Engineer: The target is a DUF2004 domain-containing protein from Planctomycetota: MNANLIETARRSILSAGIQSEDYPGIGLFVSHHIDELPADYWMNQTGTAKPSADAILNLLEAMEIDDEEADLDEEGEMVIDFTLPGEATQYLLSVTLDSDGQVSDIDMES

The starting antibody Fv, numbered sequentially along each chain, is: VH: QVQLQETGGGLVQPGASMKLSCKASGFTFTDELIYWVRQRPGQGLEWVAWILPEDGDTDYNDKVKGRATITRDTSSNTAYLQMSSLTSEDTAVYYCARGPSRNNYWGQGTTVTVSS VL: DIVLTQTPLTLPVSPGQRATISCRASQSLKVININLLQWYQQKPGQPPKLLVYWASRLASGVPARFSGSGSGTDFTLTIHPVEPEDFATYFCQQSFGNSYTFGGGTKLEIK

Co-folded model of the target and the binder:
């Protein structure tokens, strides 16, 4: 996985933020997990039981992609999946990069 | 380097009040859940109360509600457990602990003896 | 309140053998993908020490012979091989609800 592409994808989530009208999955991901994960989890990951949306988004880790599974889709797009640390959730924030390396979609997936 | 030091134990008469202190060092006090657990002689562990020092949010074991107050002073990195109307059932070693999970740490405990 | 029931109450084993301790919760401790169940070791005159958190995660500095497993309501602490320093009392504890209740304890004794 190209580290520059991962960082581009991470910054796109943070830049769009939870108020994004183009990518409402970001806000959905944050609101779902802040309501459902326990104070114990947030204390361990962020140092506070009541983290901000930005603190939660900054926790996101890119999931490792097998080189053999780094296939592009039919349009030459790549998907980089992000999730919360500790295997706490099966939900993902998926960033789709087009063939030019630009972000074309950010969505909450399972 | 993390330390939690309990003080304030000792012999008290039935019906009296006590105030235990838990002084924290080696970590950011406002970032961690702090809780009290007691252990009666020869018995298991019983959760008493917890506090989130950041905002002062608390909860209590039903067995001590109405008699117990957990507080904190963020300027001295100290949590407190105050209990009133003590009985022999409150005789125990009282432990202060940080967090119930990965960052868990326990003080050495302070003994409270009620009676006689 | 969530009740945690530990079995057995006492467990005689010889050093080198496997010890298996059970904790059963009165309701599921699972939130999304994590199980909010901890295991502690306590030796006489000492505070408890965390061994396992969130059912299966080994705490820092804990030897690999300790492991936790289980999900939902049924949880297990396994010690293999048992070493002489492992004879102690073991407690499970839940952090799912607002209360942080403990199991009644299991005393691991030399056989």
């Amino acid at each position: 996985m190209n580290a520059n592409l991962i960082e581009t994808a991470r910054r796109s989530i943070l830049s769009a933020g939870i108020q994004s009208e183009d990518y409402p999955g970001i806000g959905l991901f944050v609101s779902h997990h802040i309501d459902e994960l326990p104070a114990d989890y947030w204390m361990n990951q962020t140092g506070t039981a009541k983290p901000s949306a930005d603190a939660i988004l900054n926790l996101l880790e890119a999931m490792e992609i097998d080189d053999e599974e780094a296939d592009l889709d039919e349009e030459g797009e790549m998907v980089i999946d992000f999730t919360l640390p500790g295997e706490a959730t099966q939900y993902l924030l998926s960033v789709t990069l087009d063939s030019d390396g630009q972000v074309s979609d950010i969505d909450m997936e399972s | 380097q993390v330390q939690l030091q309990e003080t304030g134990g000792g012999l008290v008469q039935p019906g009296a009040s006590m105030k235990l202190s838990c002084k924290a060092s080696g970590f950011t006090f406002t970032d961690e859940l702090i809780y009290w657990v007691r252990q009666r002689p020869g018995q298991g562990l019983e959760w008493v109360a917890w506090i989130l020092p950041e905002d002062g949010d608390t909860d209590y074991n039903d067995k001590v509600k109405g008699r117990a107050t957990i507080t904190r002073d963020t300027s001295s990195n100290t949590a407190y457990l105050q209990m009133s109307s003590l009985t022999s059932e409150d005789t125990a070693v009282y432990y202060c602990a940080r967090g119930p999970s990965r960052n868990n740490y326990w003080g050495q405990g302070t003994t409270v003896t009620v009676s006689s | 309140d969530i009740v945690l029931t530990q079995t057995p109450l006492t467990l005689p084993v010889s050093p080198g053998q496997r010890a298996t301790i059970s904790c059963r919760a009165s309701q599921s401790l699972k939130v999304i993908n994590i199980n909010l169940l901890q295991w502690y070791q306590q030796k006489p005159g000492q505070p408890p020490k965390l061994l396992v958190y969130w059912a299966s995660r080994l705490a820092s500095g804990v030897p690999a012979r300790f492991s936790g497993s289980g999900s939902g309501t049924d949880f297990t602490l396994t010690i293999h091989p048992v070493e002489p320093e492992d004879f102690a009392t073991y407690f499970c504890q839940q952090s799912f609800g607002n209360s942080y209740t403990f199991g009644g304890g299991t005393k691991l004794e030399i056989k």

Analyst: Every structure and outcome here is a computed prediction, not a measurement.

Engineer: The first trial changes heavy Asn103 to Leu in CDR-H3, where the asparagine only grazes target Asn44. Would that hurt the binder's predicted grip?

Analyst: Yes, it is expected to weaken binding. The variant cannot be placed reliably on the target, and so faint an original contact doesn't explain why.

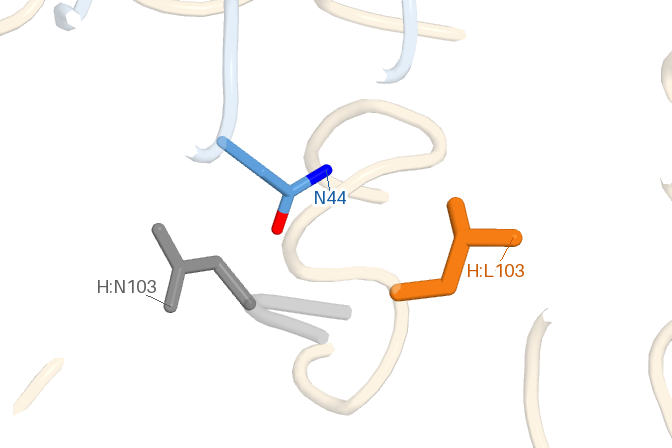
Heavy Asn103 to Leu, overlaid on the earlier pose near target Asn44, with the old side chain gray, the new one orange and target residues blue. These views use one predicted model apiece and draw its polar contacts as dashes; some don't hold up in repeat predictions, and the text doesn't count them.

Engineer: Light Val31 in CDR-L1 rests against target Leu37 and Pro38. Claim: light Val31 to Leu makes a better predicted binder than the current lead. Agree or disagree?

Analyst: Disagree; it is predicted to bind worse, and its position is uncertain. Both residues are hydrophobic, so leucine may simply be too long for this spot.

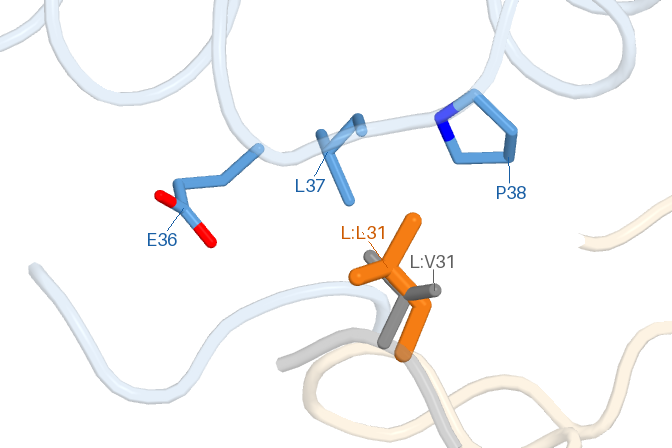
Light Val31 to Leu, with target Glu36, Leu37 and Pro38.

Engineer: Light Ser95 in CDR-L3 hydrogen-bonds to target Asp40. How would light Ser95 to Thr change the interaction?

Analyst: It would weaken it in the prediction, which finds no dependable arrangement. Threonine keeps the hydroxyl, but its extra methyl may make that group harder to aim at the carboxylate.

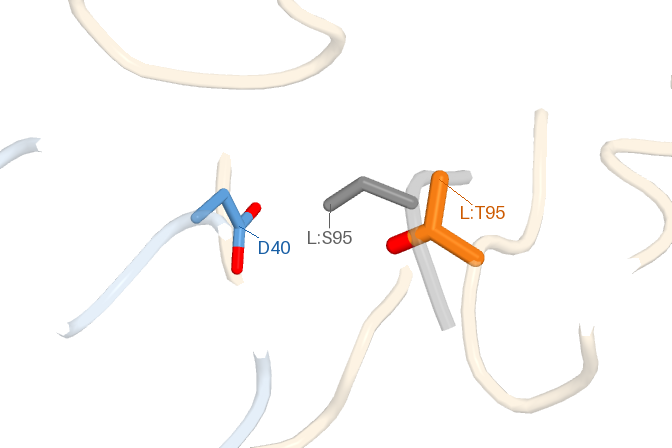
Light Ser95 to Thr, with target Asp40.

Engineer: Light Ile32 in CDR-L1 lies against target Glu36, Leu37 and Thr89. How's binding affected by light Ile32 to Val?

Analyst: Negatively, according to the prediction, and the docking is unsettled. Valine is one carbon smaller and may not span the target's helix and neighbouring loop as well.

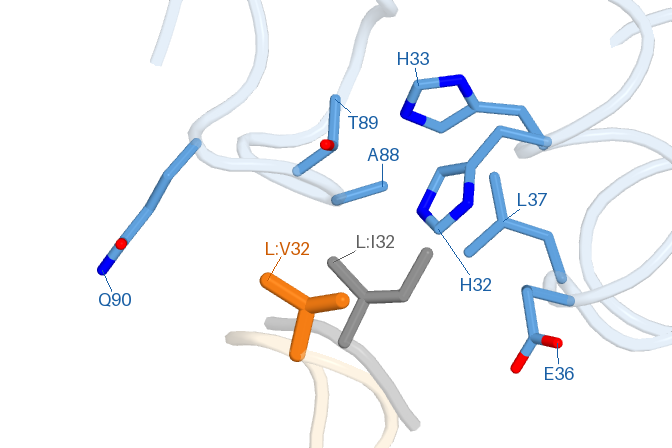
Light Ile32 to Val, overlaid on the earlier pose among target residues including Glu36, Leu37 and Thr89.

Engineer: Heavy Ser101 in CDR-H3 hydrogen-bonds to target Asp40 and Asn44. Does heavy Ser101 to Pro confer improved recognition?

Analyst: No, predicted recognition worsens, with no trustworthy placement. Proline has neither a hydroxyl nor a backbone NH, so it probably leaves those polar partners unsatisfied.

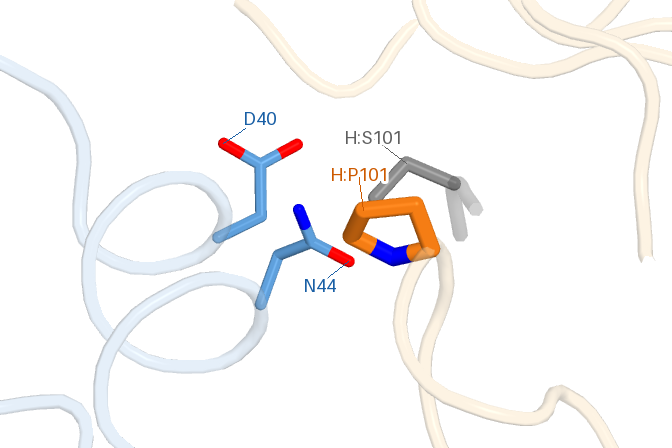
Heavy Ser101 to Pro, with target Asp40 and Asn44.

Engineer: Now light Asn33 to Tyr, together with light Ser95 to Gly. The asparagine, in CDR-L1, hydrogen-bonds to the backbone of target Glu87 and Ala88 and touches Thr89; the serine bonds to target Asp40. Does the pair favour or disfavour binding?

Analyst: It disfavours predicted binding, and the complex is poorly defined. Tyrosine may be too bulky beside that loop, while glycine has no hydroxyl. This trial can't separate the two effects.

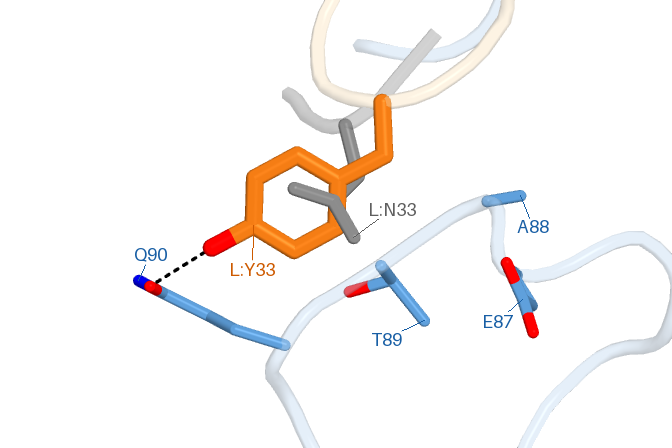
Light Asn33 to Tyr, with target Glu87, Ala88, Thr89 and Gln90.

Engineer: Light Leu36 in CDR-L1 touches target Pro38. Would light Leu36 to Phe hurt the grip?

Analyst: No, it is predicted to improve it, and this variant becomes the current lead. Phenylalanine keeps the contact with target Pro38 and also reaches Asp40 and Tyr41. Its broad ring probably covers the start of that helix more fully, and aromatic rings often sit well against proline.

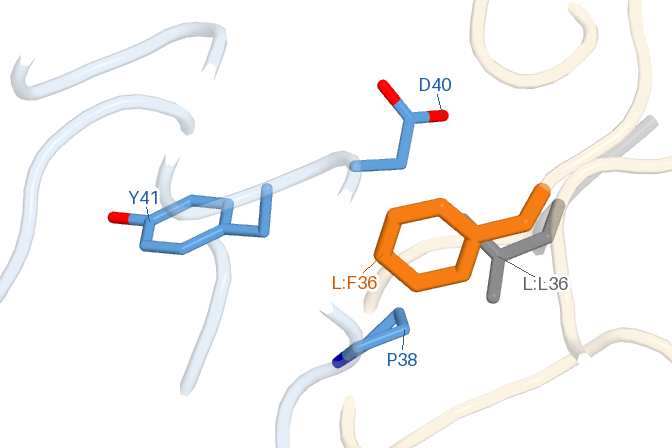
Light Leu36 to Phe, with target Pro38, Asp40 and Tyr41.

Engineer: Back to heavy Ser101, with its bonds to target Asp40 and Asn44. Claim: heavy Ser101 to Val beats the current lead. Agree?

Analyst: Disagree; modelled binding is worse. Valine leans on target Asp40 but makes neither bond, and neighbouring heavy Arg102 loses its hydrogen bond to the backbone of target Asn44. As with proline, the missing hydroxyl is a likely cause.

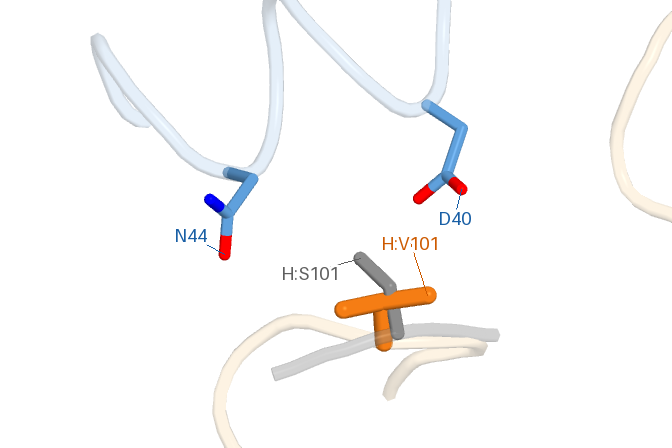
Heavy Ser101 to Val, with target Asp40 and Asn44.

Engineer: Heavy Leu52 in CDR-H2 contacts target Ala49, and light Gln38 in CDR-L1 brushes target Asp40. How would heavy Leu52 to Thr plus light Gln38 to Glu change the interaction?

Analyst: It would weaken it greatly in the prediction, leaving no credible docking. Threonine offers less hydrophobic surface, and glutamate could repel target Asp40. Either or both could be responsible.

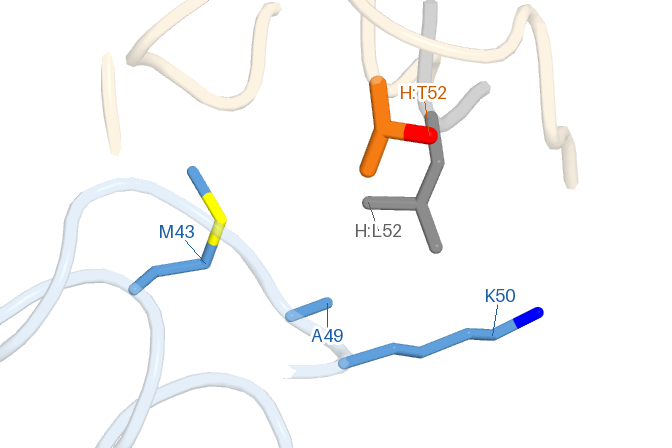
Heavy Leu52 to Thr, with target Met43, Ala49 and Lys50.

Engineer: Light Ser95 both bonds to and nestles against target Asp40. How's binding affected by light Ser95 to Gly alone?

Analyst: Negatively, as modelled. Glycine keeps no consistent contact with the target. Taken with the threonine result, this suggests the site needs a hydroxyl with no added bulk.

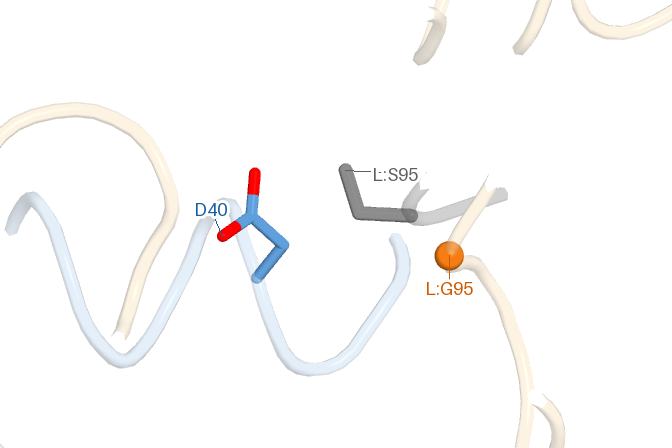
Light Ser95 to Gly, with target Asp40.

Engineer: In CDR-H2, heavy Leu52 touches target Ala49, and heavy Asp57 forms a salt bridge with target Lys50. Does heavy Leu52 to Tyr with heavy Asp57 to Asn improve recognition?

Analyst: No, recognition is expected to worsen. Tyrosine lies against target Thr48 and hydrogen-bonds to it and to the backbone of Gly47, but neutral asparagine only skims target Lys50. Losing the charge pair may outweigh the new bonds, though neither substitution is tried alone.

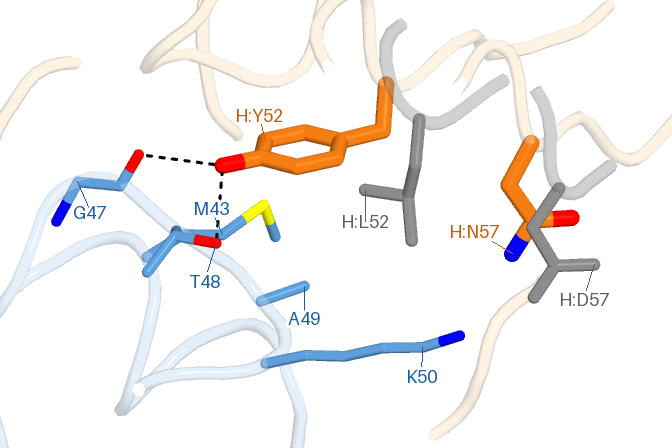
Heavy Leu52 to Tyr and heavy Asp57 to Asn, with target residues including Gly47, Thr48, Ala49 and Lys50.

Engineer: Heavy Pro100 in CDR-H3 sits against target Asp40. Comment on whether heavy Pro100 to Val favours or disfavours binding.

Analyst: It favours predicted binding and joins light Phe36 in the current lead. Valine touches the same target residue, so the contacts don't explain the gain. Removing proline's backbone constraint might let the loop settle better.

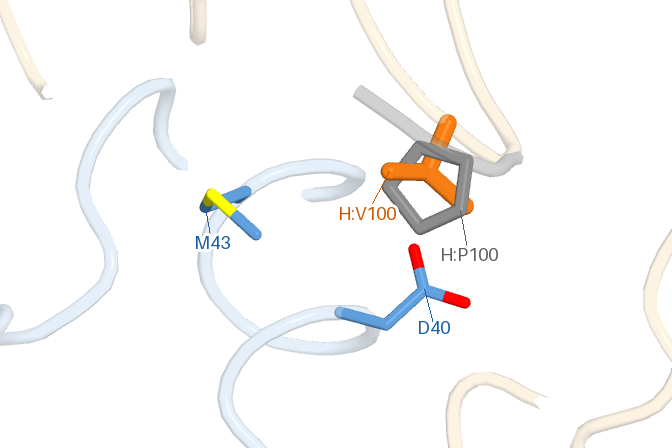
Heavy Pro100 to Val, with target Asp40 and Met43.

Engineer: Light Ile34 in CDR-L1 contacts target Tyr41 and Ala88, and light Ser95 still bonds to target Asp40. Would light Ile34 to Leu with light Ser95 to Gly hurt the grip?

Analyst: Yes, predicted binding is much weaker. Leucine keeps both of isoleucine's partners, while glycine again loses hold of target Asp40. Glycine alone cost less in an earlier lead, so leucine's different branching may add to the loss, but its contacts don't show that.

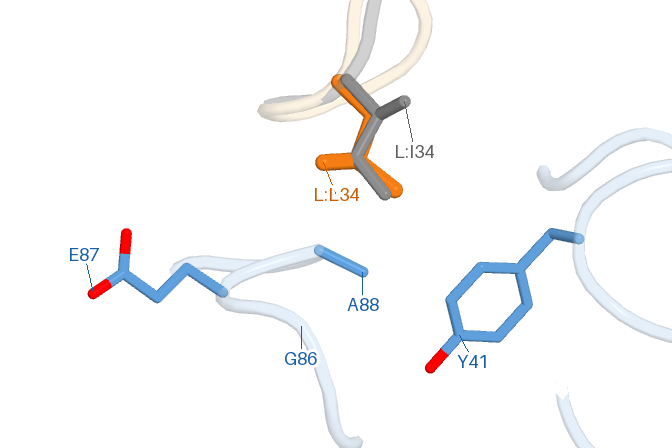
Light Ile34 to Leu, with target Tyr41, Gly86, Glu87 and Ala88.

Engineer: Heavy Gly99 in CDR-H3 has no regular target partner, while light Val31 touches target Glu36, Leu37 and Pro38. Claim: heavy Gly99 to Leu with light Val31 to Ser beats the current lead. Agree or disagree?

Analyst: Agree, it is predicted to bind better, and both substitutions carry forward. The serine trades hydrophobic contact for a hydrogen bond to the backbone of target Glu36, and the leucine just reaches target Asp40. Heavy Asp31 gains contact with target Thr48 and a backbone-to-backbone bond with Ala49, heavy Glu32 meets target Met43, and heavy Val100 leaves target Asp40. The heavy chain seems to reseat itself, though neither substitution can be credited alone.

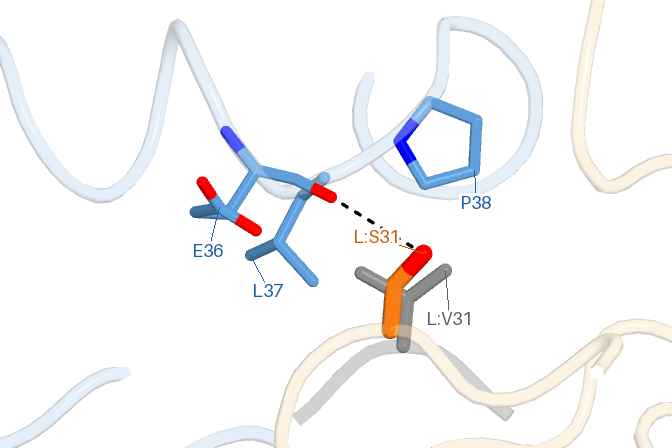
Light Val31 to Ser, with target Glu36, Leu37 and Pro38.

Engineer: Heavy Ser101 bonds to target Asp40 and Asn44, now also using its backbone for Asp40. Light Arg57 in CDR-L2 bonds to the backbone of target Gly86. How would heavy Ser101 to Ile plus light Arg57 to Lys change the interaction?

Analyst: It is expected to weaken it. Isoleucine makes only glancing contact with the serine's partners, lysine has no lasting contact, and heavy Val100 comes away from target Asn44. The lost hydroxyl and lysine's shorter reach may both matter.

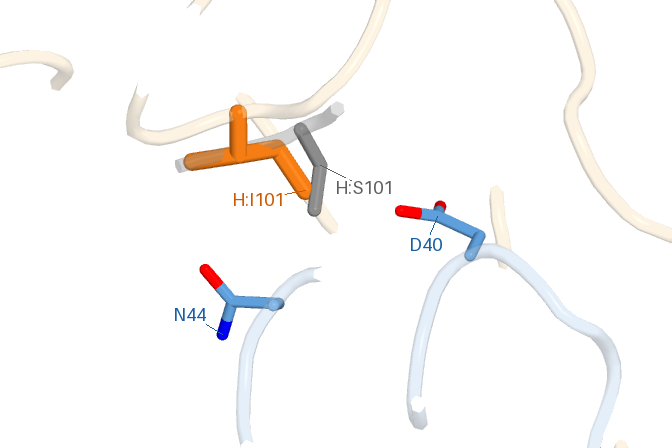
Heavy Ser101 to Ile, with target Asp40 and Asn44.

Engineer: Which design comes out best overall?

Analyst: The one carrying heavy Gly99 to Leu, heavy Pro100 to Val, light Val31 to Ser and light Leu36 to Phe. It is predicted to bind far better than the start, with a confidently modelled interface: VH: QVQLQETGGGLVQPGASMKLSCKASGFTFTDELIYWVRQRPGQGLEWVAWILPEDGDTDYNDKVKGRATITRDTSSNTAYLQMSSLTSEDTAVYYCARLVSRNNYWGQGTTVTVSS VL: DIVLTQTPLTLPVSPGQRATISCRASQSLKSININFLQWYQQKPGQPPKLLVYWASRLASGVPARFSGSGSGTDFTLTIHPVEPEDFATYFCQQSFGNSYTFGGGTKLEIK

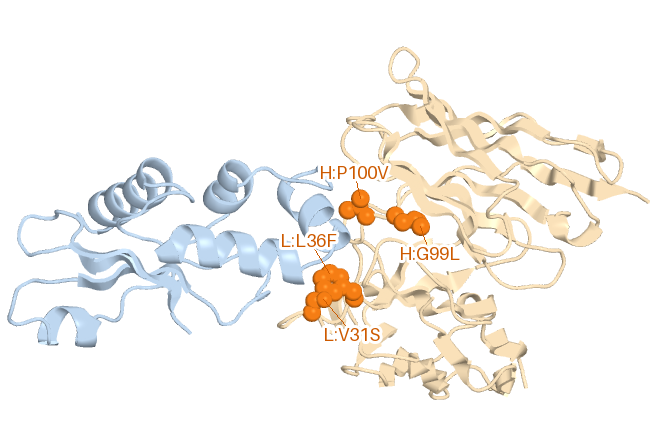
The whole final complex, with the target pale blue, the binder pale orange and side chains that differ from the start as orange spheres.

Engineer: So what does this target want from a binder?

Analyst: The predictions favour hydrogen-bond donors around target Asp40 and Asn44. Heavy Ser101 serves both, light Ser95 and Trp54 bond to the aspartate, and heavy Arg102 bonds to the asparagine's backbone. Every variant replacing either serine fares worse.

Around that polar centre they favour well-fitted hydrophobic side chains: aromatic light Phe36 over target Pro38 and Tyr41, isoleucines at light 32 and 34, and heavy Val100 against target Met43 and Asn44. At the edges, the best design pairs heavy Asp55 and Asp57 with target Lys50, while light Ser31, Asn33 and Arg57 bond to the target's backbone.

They argue against a longer hydrophobic side chain at light 31, a shorter one at light 32, and leucine at heavy 103. More tentatively, since the evidence comes from paired substitutions, they discourage adding negative charge near target Asp40, removing it near target Lys50, or replacing heavy Leu52.